Designing a minibinder against an Fe2OG dioxygenase domain-containing protein

The starting design is a 66-residue minibinder that lays its second strand alongside a strand of the target, an Fe2OG dioxygenase domain-containing protein from Actinomycetes. All structures and binding outcomes here are computed rather than measured.

Target sequence: MIHISESLVLQTVESFLTPDELATLSKIMDADPQLADWAPRFEADVVTAPPQAQEILQQATARALPALRRAIPSLGYAAPWAYTVLTAGQRIATHVDGIPDPGAEHCRLGRIGVVLEEAESGGEFYVETTADDGIWSGQFVGEKENFLPGTPLTRSVPHAPGPDGSPHHSVPDWLAATDRTRWLADAGAGVAVAYGAQVIHGVRPVRGGRLRKFVTDLLT

Starting binder sequence: MSEKQEKKAEKIKKLLKEYGIEVEVFDDDGDLVIKILDSDPKKKSKKLEKIVSKNLFKRIKKELEE

The two are predicted to dock like this:
Amino acid sequence: MIHISESLVLQTVESFLTPDELATLSKIMDADPQLADWAPRFEADVVTAPPQAQEILQQATARALPALRRAIPSLGYAAPWAYTVLTAGQRIATHVDGIPDPGAEHCRLGRIGVVLEEAESGGEFYVETTADDGIWSGQFVGEKENFLPGTPLTRSVPHAPGPDGSPHHSVPDWLAATDRTRWLADAGAGVAVAYGAQVIHGVRPVRGGRLRKFVTDLLT
Amino acid sequence: MSEKQEKKAEKIKKLLKEYGIEVEVFDDDGDLVIKILDSDPKKKSKKLEKIVSKNLFKRIKKELEE
Repeated sequence: MIHISESLVLQTVESFLTPDELATLSKIMDADPQLADWAPRFEADVVTAPPQAQEILQQATARALPALRRAIPSLGYAAPWAYTVLTAGQRIATHVDGIPDPGAEHCRLGRIGVVLEEAESGGEFYVETTADDGIWSGQFVGEKENFLPGTPLTRSVPHAPGPDGSPHHSVPDWLAATDRTRWLADAGAGVAVAYGAQVIHGVRPVRGGRLRKFVTDLLT
Repeated sequence: MSEKQEKKAEKIKKLLKEYGIEVEVFDDDGDLVIKILDSDPKKKSKKLEKIVSKNLFKRIKKELEE
């Protein structure tokens, strides 16, 4: 049975990629004729990682799975990994992924990200904590959804382009009004950070260089 | 930072220090941002995990509102 704590975790996997795996991933992405200098259409735009990168990332996930399951006991597997790039001025606005389909056979309880290349400045991943009840939707789940009875669901703000097709996300008024404290949670290249689906998070603007990351969903 | 934000930052630093957590607090466009200070990346990560995963922040936040 899924506990709310599984959706609210933060966990760093310090040795997620070996140095050889990190170097190989860098070579794969640098050699890809479409992705080496790829400029995403909008902030947090993603593409599926190339097959060779996917294999390395799934192997690293498998090695980390026992540690990830200590924080997320109901975790089954990771979805196919995606790739994203942020360049100067780009950010990922504060949001909550949420649990949009809690009764699904493979429910998303969290996400995991690993840095391929750090920005020269900016681009810090952050999480936020709050005691404000405004983040909760008023919906609850229970045994029908394989959750502990009375488990609350957050509102969610998935990644999306701005309303006019702008490269920037907007932060909805209900989240902007929430009293939150922001914690830097960025990690170095090759280090993974897993975070629960109901954790508030974002990425500060890149000010110099580029930030290259792989990300995926952590599913039951 | 404003004088009000500087006082809030000092309260945050003082309270976290009582929990053995050294921090830098700075203003990012009106948001107070906390950076945990530790030269050992593993210790830094564990402190942050405790704050987020074990809900330590609720206690710290209540004390700040006094």

Binder Ile34 makes backbone hydrogen bonds with target Arg182 and Leu184. The binder's second helix lies along target Leu10 to Glu14, and all three of its helices touch target Trp183. Each design is compared with the template, the best design so far. Substitutions are always in the binder.

What happens with Val33Arg, in the second strand?

Result: Predicted affinity is far lower. Val33 rests against target Arg182 and Leu184, and the variant has no reliable placement. Arginine probably brings repulsion beside Arg182 while removing a compact nonpolar partner for Leu184.

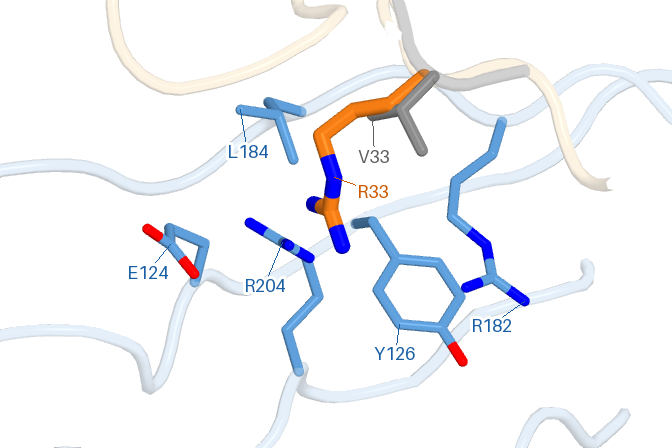
Val33Arg on the template's pose near target Arg182 and Leu184, with the old side chain gray, the new one orange and target residues blue. In every panel, a dashed line is a polar contact in that particular model; the discussion ignores those that don't recur across predictions.

How do Glu49Leu and Phe57His, in the second and third helices, fare together?

Result: This is expected to be a weaker binder. Glu49 hydrogen bonds to the backbone of target Thr12, whereas leucine only grazes target Leu10. His57 keeps target Thr129 and bonds to the Thr130 backbone, but gives up phenylalanine's packing on Thr181 and Trp183. Either change could be responsible.

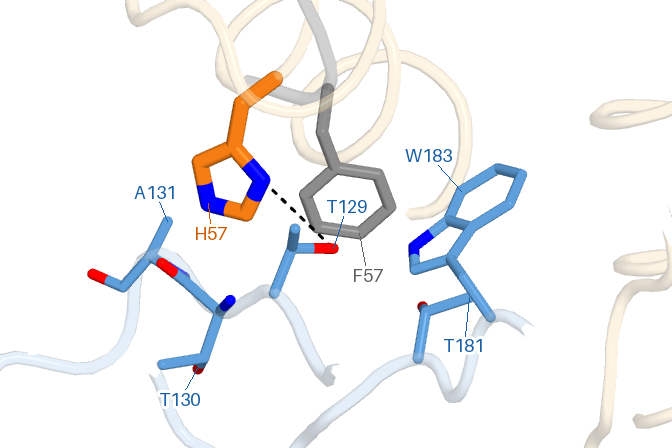
Phe57His with target Thr129, Thr130, Thr181 and Trp183.

What about Val52Asn, at the end of the second helix?

Result: The predicted loss is large, and no convincing complex emerges. Val52 sits against target Leu10, where a polar amide would likely shed water without finding hydrogen bonds in return.

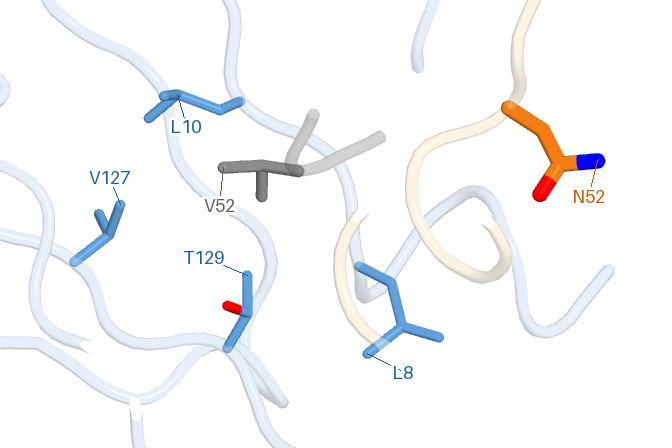
Val52Asn on the template's pose near target Leu10 and Val127.

Suppose Leu16Arg, in the first helix, comes with Phe57Leu?

Result: The pair is predicted to be severely damaging, and the binding mode becomes uncertain. Both original residues touch target Trp183. Adding charge beside that ring or shrinking its aromatic neighbor could each disturb the nonpolar cluster.

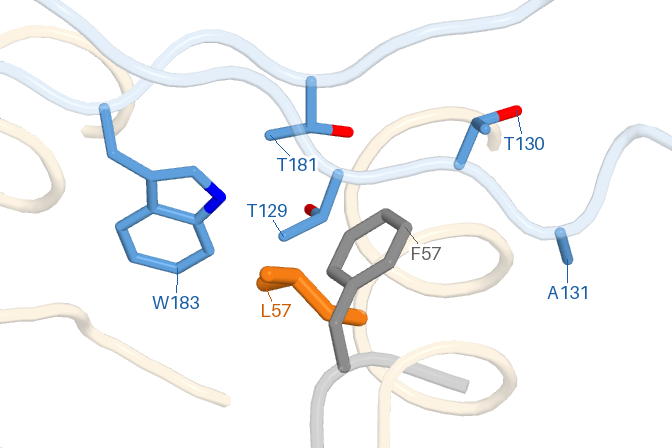
Phe57Leu on the template's pose near target Thr129 and Trp183.

What follows from Ile51Phe in the second helix and Ser53Asn in the next loop?

Result: Predicted affinity is about the same, so the template stays. Phe51 packs against target Trp183 as isoleucine does. Asn53 preserves serine's hydrogen bond to the target Leu10 backbone and also touches Val9. The binder shifts, suggesting some room to accommodate these larger side chains.

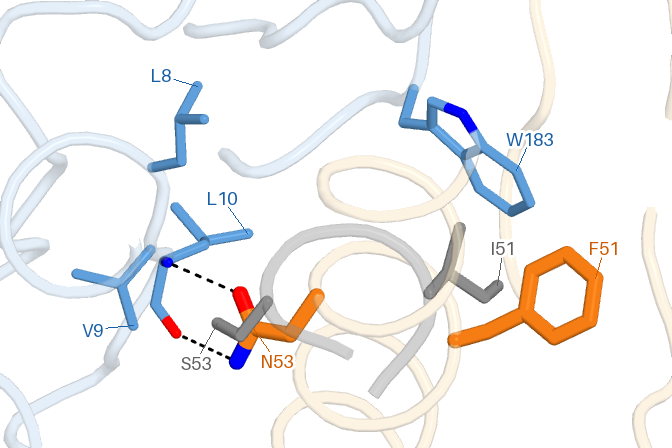
Ile51Phe and Ser53Asn with target Val9, Leu10 and Trp183.

How does the binder respond to Ile34Ser with Glu49Phe?

Result: A far weaker binder is expected, with no dependable position on the target. Serine could still make Ile34's backbone bonds, but offers little to replace its packing on target Thr181 and Trp183. Phenylalanine, meanwhile, cannot make Glu49's side-chain hydrogen bond.

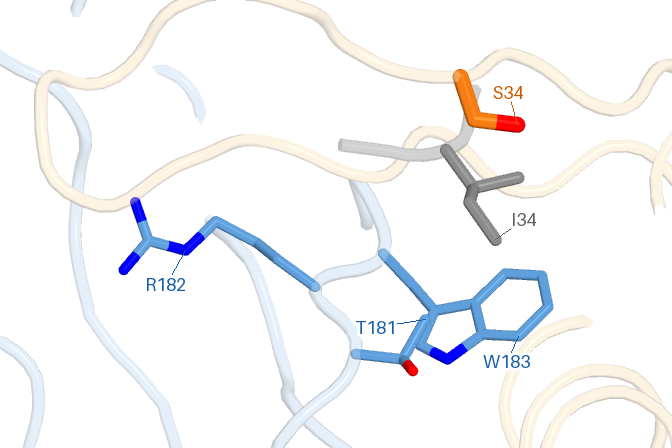
Ile34Ser on the template's pose near target Thr181 and Trp183.

What if Val52Met is combined with Phe57Trp?

Result: The pair is predicted to be tolerated, without displacing the template. Met52 reaches beyond target Leu10 to Val127 and Thr129. Trp57 touches Thr129 and Thr130 but leaves Thr181 and Trp183, so gains and losses may cancel.

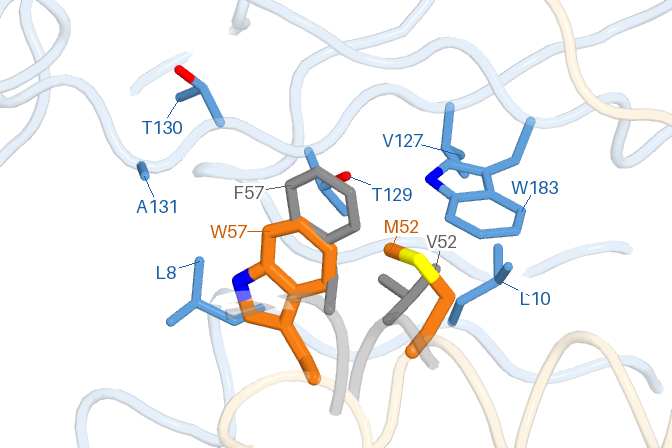
Val52Met and Phe57Trp with target Leu10, Val127, Thr129 and Trp183.

What does Pro41Leu do, early in the second helix?

Result: Predicted affinity falls sharply, and the binder cannot be placed with confidence. Pro41 only brushes target Glu14, so contacts do not explain this. Proline's rigid ring may help set the start of the helix.

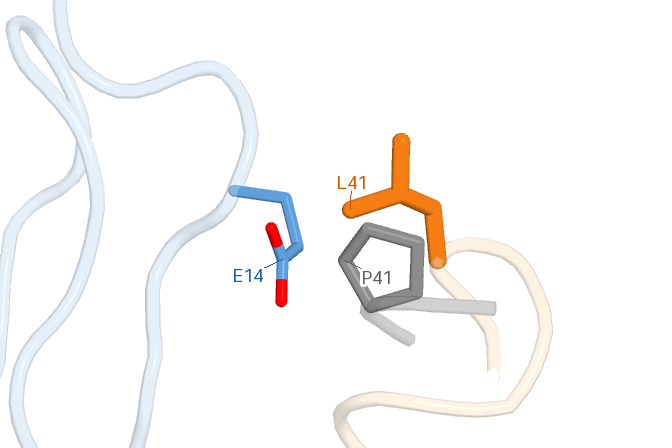
Pro41Leu on the template's pose near target Glu14.

Where do Lys35Gly, in the second strand, and Ser53Gly lead?

Result: They bring a large predicted loss and no trustworthy complex. Lys35 lies against target Leu184, and Ser53 bonds to the Leu10 backbone. Glycine removes both side chains and may also loosen the strand and loop.

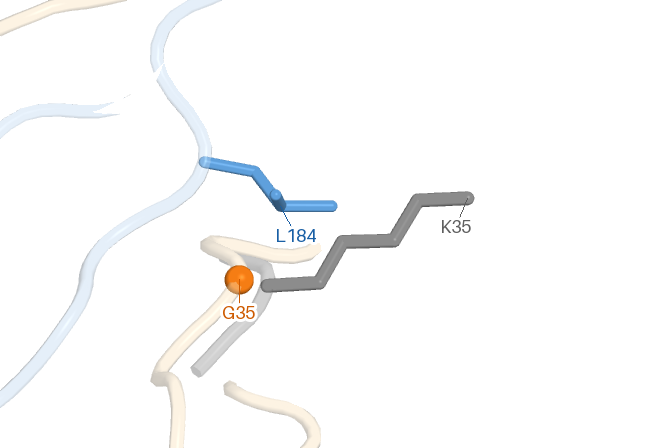
Lys35Gly on the template's pose near target Leu184.

And Ile34Ser together with Phe57Tyr?

Result: This is expected to be a much weaker binder, with an unresolved binding mode. Both original side chains touch target Thr181 and Trp183. A second large loss involving Ser34 suggests that isoleucine's bulk matters, though tyrosine's added hydroxyl may contribute.

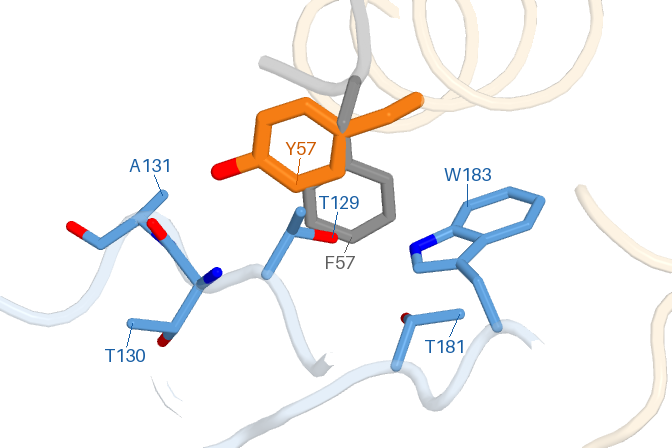
Phe57Tyr with target Thr129, Thr181 and Trp183.

What is the effect of Glu49Lys alone?

Result: Predicted affinity is lower. Lysine hydrogen bonds to target Gln11 but loses glutamate's bond to the Thr12 backbone, and binder Ser53 releases target Leu10. A backbone NH needs an acceptor, which a carboxylate supplies and lysine's charged amine cannot.

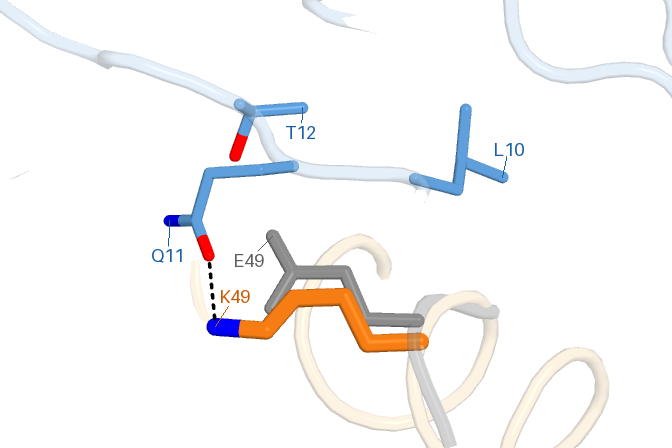
Glu49Lys with target Gln11 and Thr12.

How about Asp28Arg, in the first strand, with Val52Ile?

Result: The combination is predicted to be highly damaging, and no clear placement is found. Asp28 forms salt bridges with target Arg182 and Arg204, so reversing its charge plausibly causes repulsion. Isoleucine's own effect beside target Leu10 is unknown.

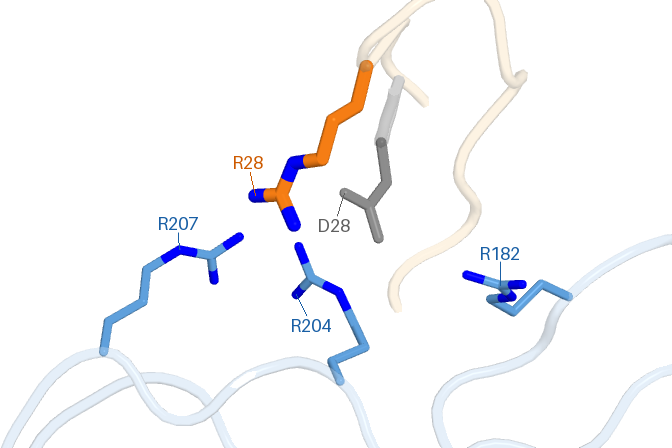
Asp28Arg on the template's pose near target Arg182 and Arg204.

What comes of Asp28Ser with Ser45Glu, in the second helix?

Result: Predicted affinity drops steeply, leaving the complex in doubt. Ser28 cannot form the salt bridges, while Glu45 replaces a hydrogen bond partner of target Glu14 with a like charge. Both are plausible causes.

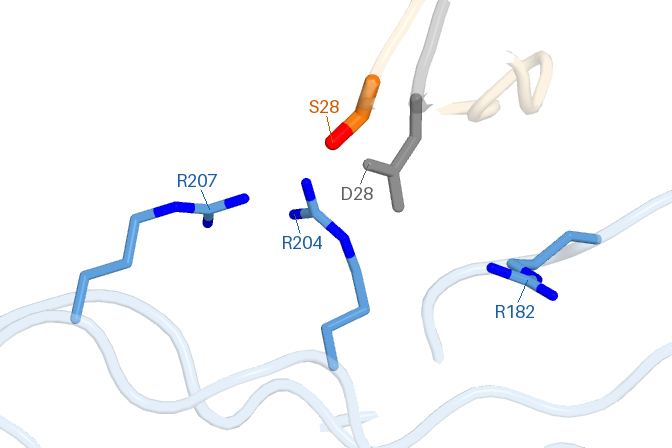
Asp28Ser on the template's pose near target Arg182 and Arg204.

Suppose Asp28Leu accompanies Leu48Ile, in the second helix?

Result: A large loss is predicted, without a credible binding mode. Leu48 fits against target Leu10, Trp183 and Ala185, and isoleucine's different branching may spoil that fit. Every design removing Asp28's charge has fared badly, which points to the salt bridges, although each carries a second substitution.

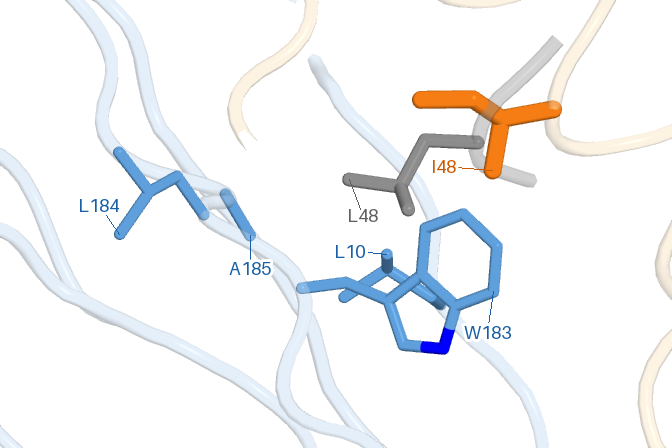
Leu48Ile on the template's pose near target Leu10, Trp183 and Ala185.

What happens when Asp31Leu, in the second strand, joins Val52Phe?

Result: The pair is predicted to be advantageous and becomes the template. Phe52 keeps valine's contact with target Leu10 and adds Val127 and Trp183, apparently filling a nonpolar hollow. Leu31 trades aspartate's salt bridge with target Arg182 for packing against Arg180, while binder Asp29 takes up Arg182. Binder Lys44 gains a salt bridge with target Asp186, though binder Leu16 leaves Trp183. Neither substitution can be credited alone.

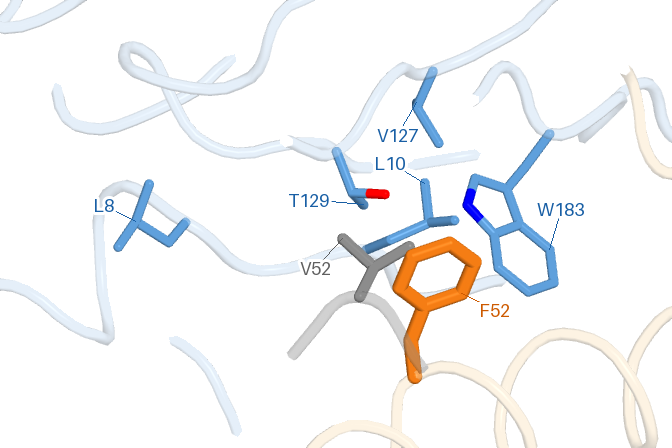
Val52Phe with target Leu10, Val127 and Trp183.

On this template, what does Glu49Asp do?

Result: It is expected to be a stronger binder and is carried forward. Here Glu49 hydrogen bonds to both the backbone and side chain of target Thr12. Aspartate keeps those bonds, packs against Thr12 and adds a bond to Gln11, while binder Ser45 also gains hydrogen bonds to Thr12. The shorter acid probably seats the helix more snugly.

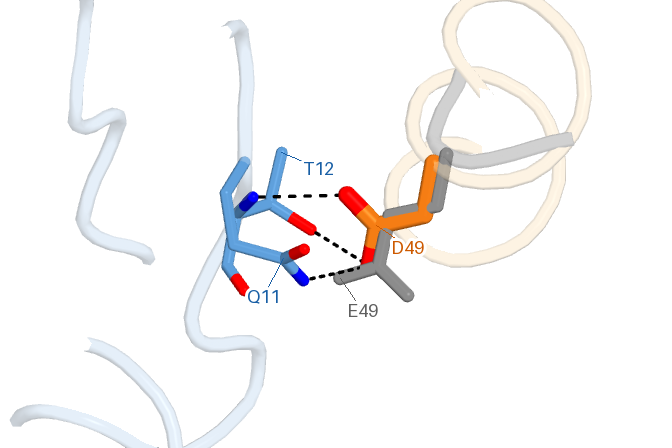
Glu49Asp with target Gln11 and Thr12.

The best design overall carries Asp31Leu, Val52Phe and Glu49Asp. Its predicted affinity is far higher than that of the starting design, and its interface is modelled with confidence.

Final binder sequence: MSEKQEKKAEKIKKLLKEYGIEVEVFDDDGLLVIKILDSDPKKKSKKLDKIFSKNLFKRIKKELEE

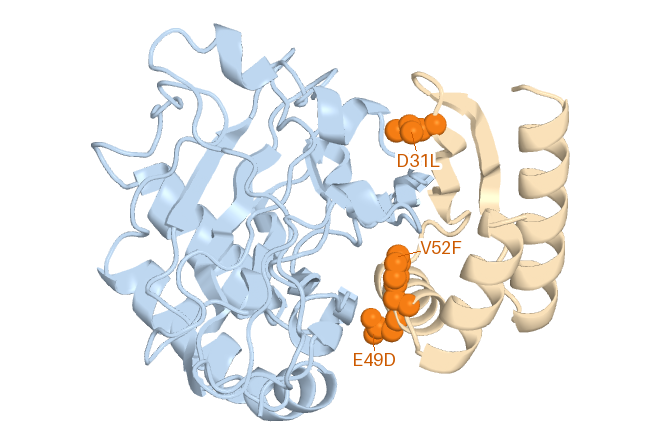
The final complex, with the target pale blue, the binder pale orange and the side chains that differ from the start as orange spheres.

So what does this target want from a binder? The predictions favor a strand paired with target Arg182 and Leu184, with nonpolar side chains like Val33 and Ile34 and with Lys35 lying across Leu184. They favor nonpolar cover for target Leu10, Val127 and Trp183 from binder positions 51 and 52, with phenylalanine at 52 alongside leucine at 31, and with Leu48 and Phe57 retained nearby. Acids suit two places: Asp28 facing target Arg182 and Arg204, and the short Asp49, supported by Ser45, facing Gln11 and Thr12.

The predictions argue against arginine at binder position 33, asparagine at 52, lysine at 49 and leucine in place of Pro41. Less certainly, because the evidence comes from paired substitutions, they discourage removing the charge at 28, shrinking Ile34 or placing glycine at 35 and 53.